The target is an N-acetylmuramoyl-L-alanine amidase from the Patescibacteria group.

Target sequence: MSDGFQRSSGRSINAIIIHSSYDALGNDPFDVDGLVKEYESYGVSAHYLVDRGGTIYRLVEDKNIAYHAGVSSLPDGRTNVNELSIGIELMNTKDGNFTEKQYEALNELISHIKGKYKIKYVLGHNQIASGRKDDPWNFDWKKID

Starting minibinder sequence: DNNYIESLGYEVVREGDKRYLYVYFRVVIDGEVKYIRPKREIDTDNIPAEIEKMMFVAELLHL

Backbone model:
Amino acid sequence: MSDGFQRSSGRSINAIIIHSSYDALGNDPFDVDGLVKEYESYGVSAHYLVDRGGTIYRLVEDKNIAYHAGVSSLPDGRTNVNELSIGIELMNTKDGNFTEKQYEALNELISHIKGKYKIKYVLGHNQIASGRKDDPWNFDWKKID
Amino acid sequence: DNNYIESLGYEVVREGDKRYLYVYFRVVIDGEVKYIRPKREIDTDNIPAEIEKMMFVAELLHL
Repeated sequence: MSDGFQRSSGRSINAIIIHSSYDALGNDPFDVDGLVKEYESYGVSAHYLVDRGGTIYRLVEDKNIAYHAGVSSLPDGRTNVNELSIGIELMNTKDGNFTEKQYEALNELISHIKGKYKIKYVLGHNQIASGRKDDPWNFDWKKID
Repeated sequence: DNNYIESLGYEVVREGDKRYLYVYFRVVIDGEVKYIRPKREIDTDNIPAEIEKMMFVAELLHL
């Protein structure tokens, strides 16, 4: 990523925020490079992107602050959510379903992050920005260990 | 309650054989104001339609 993040030498990471998006400007909604270019152009990002086949791409290093949460708050009232969290983007359309490979990849990624950091929350974007954001679309929370 | 994204203006810039549309957006969320200037390669003269597409993306993304 060349934009949409801020360098940091260290921070407390207490939350994982799950998102969905797709490349809305190109010919293939699931084009990884297209979505990454779209993010850069709009000044946003995520730490990890999970494509339809379950491949995990690291867009921003864990130590750095990715601009993924926007105006939001955690259940405990803290509002600098970008600084406090890891953002994970799963590619989907608004009417689509996440693939089984995406859930497998996400579970492995969540487990890895929980092994490195003291994670208090695993939330959807819609849960930290209620009324403003509706992603992750059609996400089945029962599939998260 | 007064959350909105507003198009403030645009530029069409030629870079080599390609044309790019830059749109200036003002994003207002819970009293916080942010300005963004995304770009998109275009091959049409229907600028209003392209601005509408870029507005849709601004509403979709994590702003």

All structures and binding effects described here are predicted by computation, and none has been measured.

Q: Which better describes the binder's Ala58Glu variant: predicted to bind more strongly than the starting design, our baseline, or more weakly?

A: More weakly. Ala58, in the binder's helix, packs against the target's Tyr42. With glutamate there, no reliable bound arrangement emerges. A longer, charged side chain probably fits poorly where a methyl group met the tyrosine. The baseline stays.

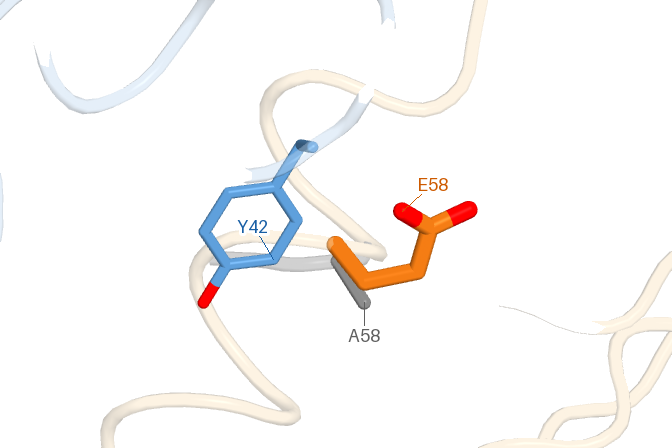
Ala58Glu beside the target's Tyr42, with the old side chain in gray, the new one in orange and target residues in blue. Throughout, dashed lines are the polar contacts of just the one model drawn; the text follows the consensus of the predictions, so the two can differ.

Q: Is the Pro38Val variant predicted to be worse at binding the target than the baseline?

A: No, it is about equivalent. In this binder loop, proline and valine both rest against the target's Ser41 and Tyr42, although the binder's Ile36 loses its contact with Tyr42 in the variant. One compact, nonpolar residue seems able to stand in for another. Proline is retained.

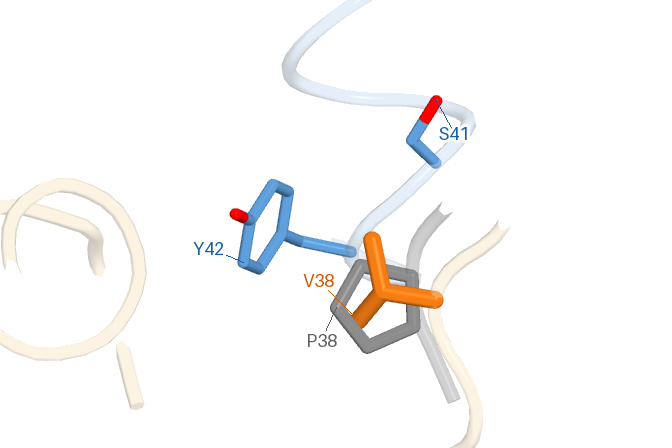
Pro38Val with the target's Ser41 and Tyr42.

Q: Is predicted binding diminished in the Glu59Asp variant?

A: No, it is essentially undiminished. This position in the binder's helix only grazes the target's Lys133 with either residue. Shortening the side chain while keeping its charge alters little, and the mutation is not adopted.

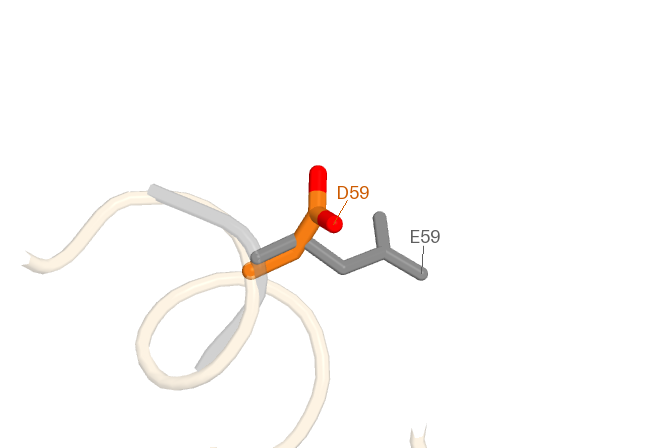
Glu59Asp, with no target residue near enough to be drawn.

Q: Could you say whether Phe56Tyr is a favourable change for predicted binding?

A: It is neutral. Phe56, in the binder's helix, lies against the target's Ala24. Tyrosine keeps that contact and adds a hydrogen bond to the target's Tyr22. A new hydrogen bond need not bring a gain, perhaps because its partners must give up bonds to water. Phenylalanine stays.

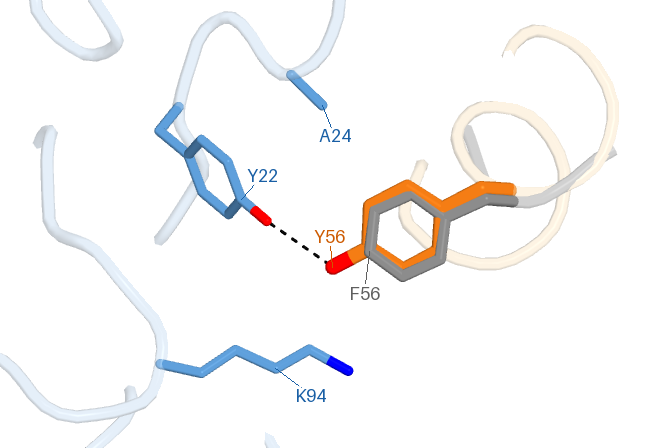
Phe56Tyr with the target's Tyr22, Ala24 and Lys94.

Q: Might you tell me if Lys39Gln is expected to make this a weaker binder?

A: Not weaker, just about equivalent. Lys39, in the binder's fourth strand, makes a backbone hydrogen bond to the target's Ser41, whereas glutamine only brushes that residue. Elsewhere, the binder's His62 gains a hydrogen bond to the target's His19. The lysine's charge appears dispensable, but the baseline is unchanged.

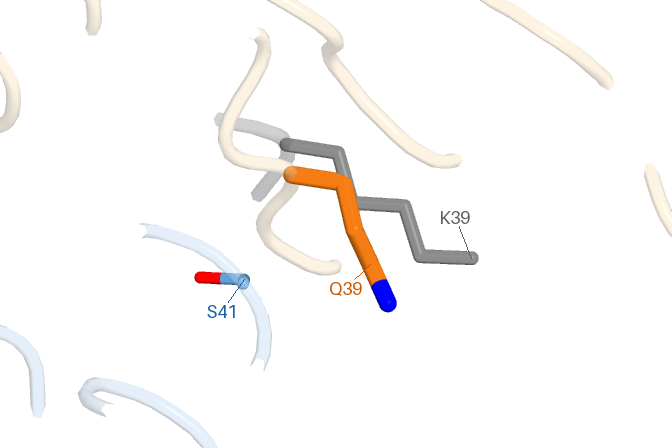
Lys39Gln with the target's Ser41.

Q: Can you tell me whether predicted binding gets worse or better with Pro38Thr?

A: Worse, most likely. Proline's packing against the target's Ser41 and Tyr42 gives way to a complex that cannot be modelled with confidence. Threonine is shaped much like the tolerated valine, with a hydroxyl replacing a methyl, which suggests that this loop position prefers a nonpolar side chain. Proline remains.

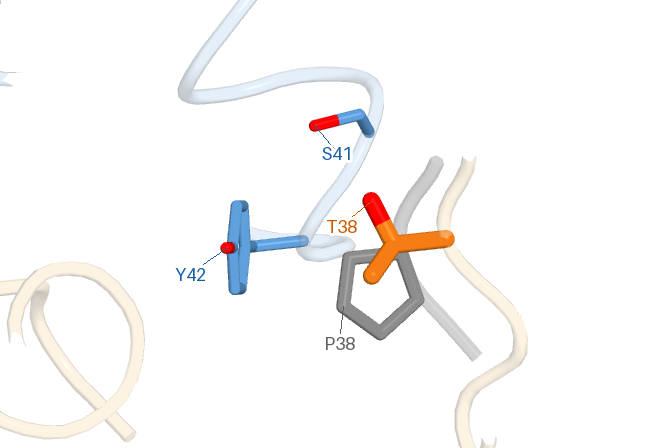
Pro38Thr with the target's Ser41 and Tyr42.

Q: Is the Glu50Thr variant a stronger predicted binder than the baseline, or a weaker one?

A: A stronger one. Neither residue at this position in the binder's helix makes a lasting contact with the target, so direct contacts do not explain the gain. Elsewhere, the binder's Met54 now packs against the target's Leu25, its His62 hydrogen-bonds to the target's His19, and its Val57 leaves the target's Glu38. The helix may settle a little differently. Glu50Thr joins the baseline.

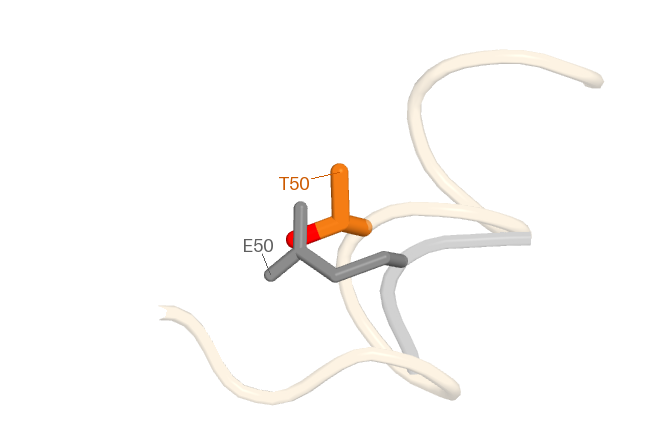
Glu50Thr, with no target residue close enough to appear.

Q: Is the Leu60Glu variant predicted to be worse at binding than this new baseline?

A: Yes, it is worse. Leu60, in the binder's helix, nestles against the target's Tyr22 and Trp137. Glutamate keeps the backbone hydrogen bond to the target's Lys133 but trades both aromatic contacts for a salt bridge with Lys94. Nearby contacts shift too, with the binder's Leu61 losing the target's Tyr39 and Lys133. The salt bridge apparently cannot repay the lost hydrophobic packing, and leucine stays.

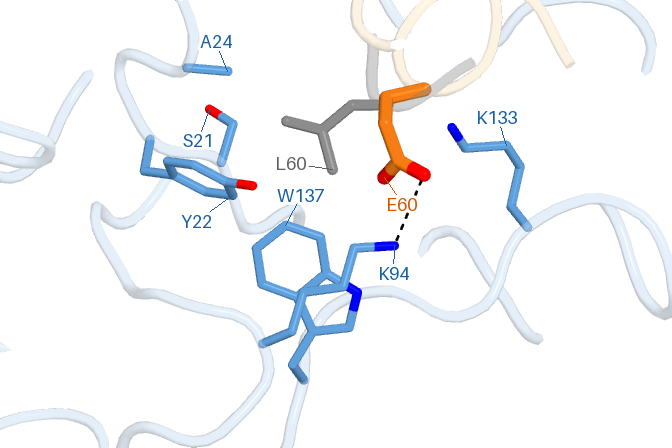
Leu60Glu among the target's Tyr22, Lys94, Lys133 and Trp137.

Q: Is modelled binding diminished in the Ala58Met variant?

A: Yes, diminished. Like alanine, methionine touches the target's Tyr42, but other contacts along the binder's helix move: Val57 exchanges the target's Ala24 for Glu38, and His62 loses the target's His125. Since both glutamate and uncharged methionine fare worse here, size is a plausible common cause. Alanine is kept.

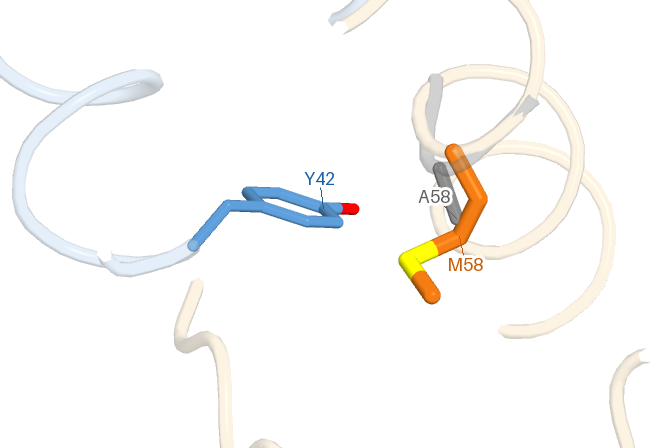
Ala58Met against the target's Tyr42.

Q: Could you say whether Lys39Val is predicted to be favourable for binding?

A: It is neither favourable nor harmful. In the current baseline, the binder's Lys39 only skims the target's Ser41. Valine makes a backbone hydrogen bond to it, and the binder's Val57 regains the target's Glu38. With lysine, glutamine and valine performing alike, the side chain at this strand position seems to matter little. Lysine stays.

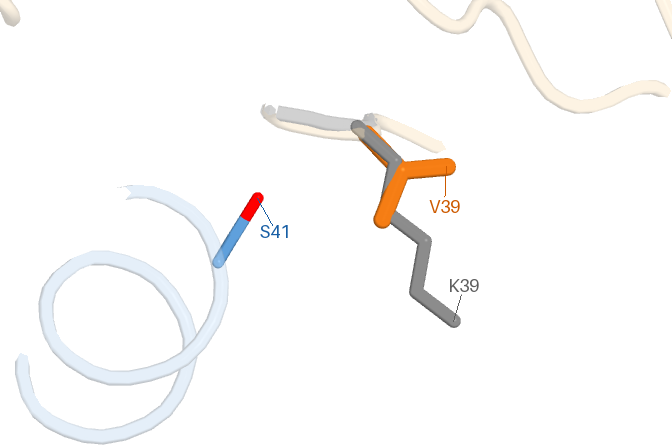
Lys39Val with the target's Ser41.

Q: I wonder, does Leu63Ile weaken predicted binding?

A: No, it is roughly equivalent. At the binder's C-terminal tip, leucine packs against the target's Val44, while isoleucine instead makes a backbone hydrogen bond to the target's Arg132. A chain end can often rearrange at little cost, which may explain the even trade. The mutation is not carried forward.

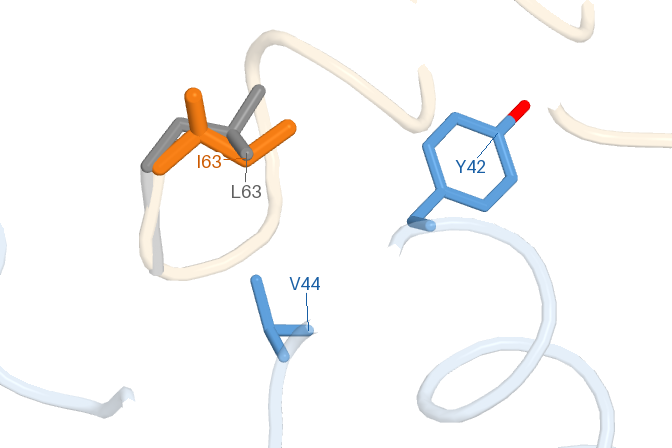
Leu63Ile near the target's Tyr42 and Val44.

Q: Does predicted binding get worse or better with Leu61Phe?

A: Better, most likely. Leu61, near the end of the binder's helix, packs against the target's Tyr39, Tyr42 and Val44. Phenylalanine keeps these partners and also reaches Leu35 and Glu38, so the larger ring probably fills this mostly hydrophobic pocket more completely.

The gain comes despite the loss of a backbone hydrogen bond to the target's Lys133. The binder's His62 also leaves the target's His19 and His68 and hydrogen-bonds to the backbone of Tyr42. Leu61Phe enters the baseline alongside Glu50Thr.

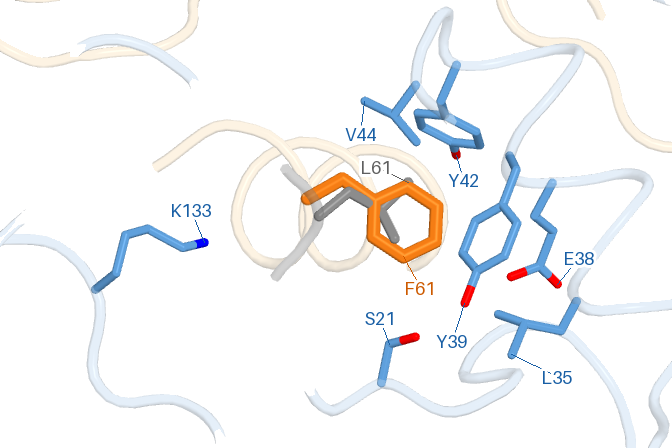
Leu61Phe among the target's Leu35, Glu38, Tyr39, Tyr42 and Val44.

Q: Which better describes the His62Phe variant: a stronger predicted binder than the baseline, or a weaker one?

A: A stronger binder. His62, at the end of the binder's helix, touches the target's Val44 and hydrogen-bonds to the backbone of Tyr42. Phenylalanine gives up that bond, packs against both residues, and makes a hydrogen bond from its own backbone to the target's Arg132. A nonpolar ring seems to suit this surface better than a polar one. The baseline becomes Glu50Thr/Leu61Phe/His62Phe.

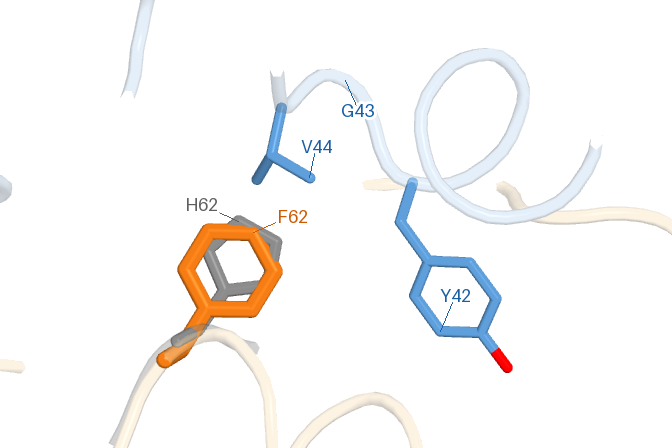
His62Phe with the target's Tyr42, Gly43 and Val44.

Q: With both phenylalanines in place, is Leu60Glu predicted to bind worse than the baseline?

A: Yes, far worse. Glutamate again exchanges packing on the target's Tyr22 and Trp137 for a salt bridge to Lys94, keeping the backbone bond to Lys133. Here it also lies near the target's negatively charged Asp134, and repulsion may add to the cost. The binder's Ile29, Asp30 and Val57 lose their contacts with the target's Arg132, Val71 and Ala24, respectively. Leucine is retained.

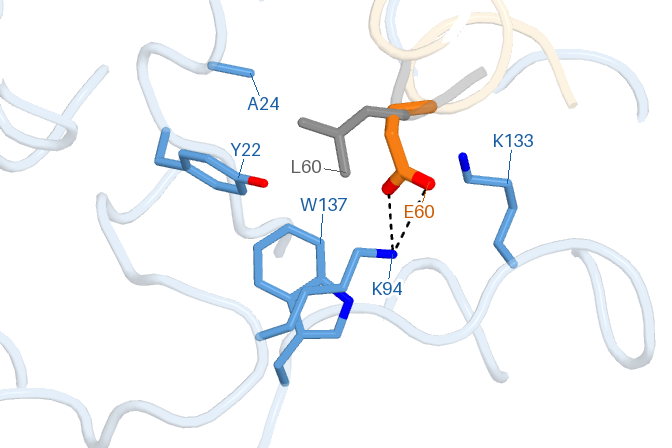
Leu60Glu with the target's Tyr22, Ala24, Lys94, Lys133 and Trp137.

Q: Is predicted binding diminished in the Phe61Leu variant?

A: Yes, diminished. Back at this helix position, leucine holds the target's Tyr42 and Val44 and recovers the backbone bond to Lys133, but loses Leu35, Glu38 and Tyr39. The binder's Met54 also slips off the target's Leu25, and contacts gained by its Lys39 and Val57 do not appear to compensate. This supports the idea that filling the pocket matters, even with Phe62 next door. Phe61 stays.

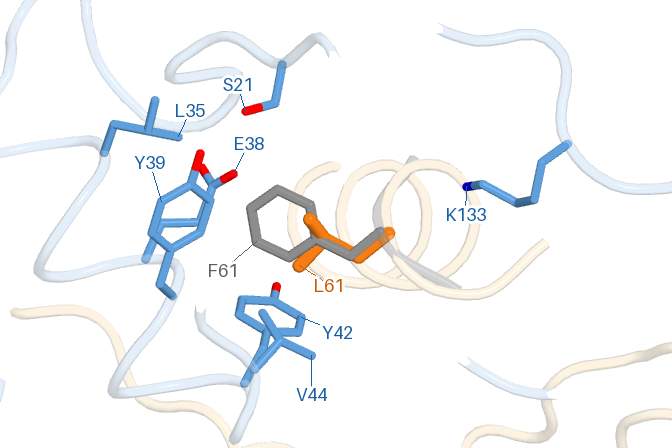
Phe61Leu among the target's Leu35, Glu38, Tyr39, Tyr42, Val44 and Lys133.

Q: Could you say whether Ile36Arg is a favourable change for predicted binding?

A: No, it is strongly unfavourable. Ile36, in the binder's third strand, packs against the target's Tyr42. Arginine replaces this with a hydrogen bond to that tyrosine's backbone, and the binder's Phe61 loses the target's Leu35. A long, charged side chain probably disrupts the nonpolar cluster around Tyr42. Isoleucine is kept.

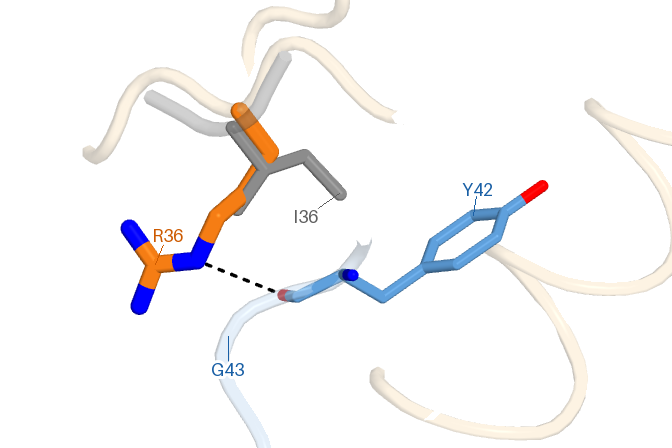
Ile36Arg with the target's Tyr42 and Gly43.

Q: Might you tell me if Leu60Tyr makes this a weaker binder in the predictions?

A: Yes, a weaker binder. At this helix position, tyrosine keeps leucine's contact with the target's Trp137 and the backbone bond to Lys133. It adds a hydrogen bond to the backbone of Ser20 but no longer packs against Tyr22. The binder's Ile29, Asp30 and Val57 again lose the target's Arg132, Val71 and Ala24. Both glutamate and tyrosine sacrifice the Tyr22 contact, suggesting that leucine's shape and nonpolar character fit best. The baseline stands.

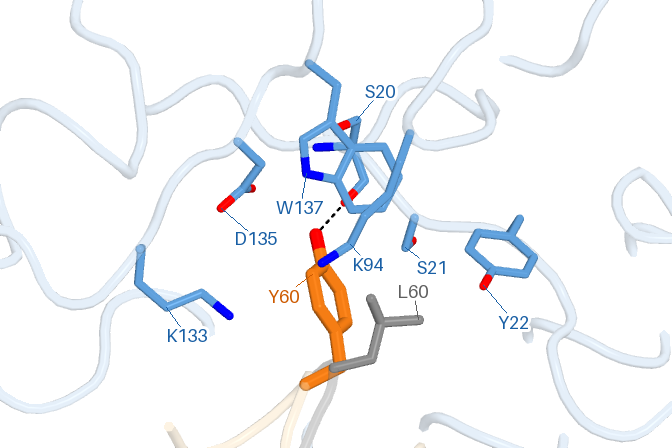
Leu60Tyr with the target's Ser20, Tyr22, Lys133 and Trp137.

The best design overall is Glu50Thr/Leu61Phe/His62Phe, which has a confidently modelled interface and is predicted to bind far better than the starting design.

Final sequence: DNNYIESLGYEVVREGDKRYLYVYFRVVIDGEVKYIRPKREIDTDNIPATIEKMMFVAELFFL

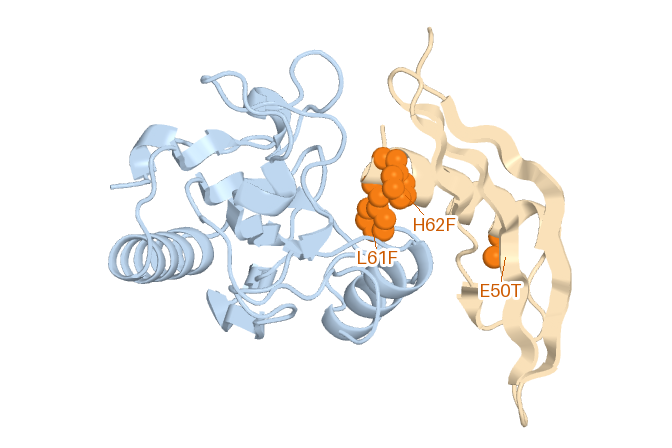
The whole final complex, with the target in pale blue, the binder in pale orange and the side chains that differ from the start as orange spheres.

For this target, the predictions favour close nonpolar packing, especially around its Tyr42. On the binder, that means phenylalanine at 61 to fill the pocket formed by the target's Leu35, Glu38, Tyr39, Tyr42 and Val44, and phenylalanine at 62 against Tyr42 and Val44. The same tyrosine is best met by a small alanine at binder position 58, isoleucine at 36, and proline or valine at 38. Leucine is preferred at 60, against the target's Tyr22 and Trp137. Threonine is favoured over glutamate at 50, although it has no steady contact with the target.

The binder's Ile29, Asp30, Lys34, Arg40, Met54 and Val57 also contact the target, but their preferences are untested. Binder positions 39, 56, 59 and 63 tolerate the replacements tried, without a predicted gain.

The predictions argue against larger side chains at 58, against charged or hydroxyl-bearing replacements like those tried at 36, 38 and 60, and against shrinking the residue at 61. Above all, they discourage giving up hydrophobic packing at 36 or 60 for a new hydrogen bond or salt bridge.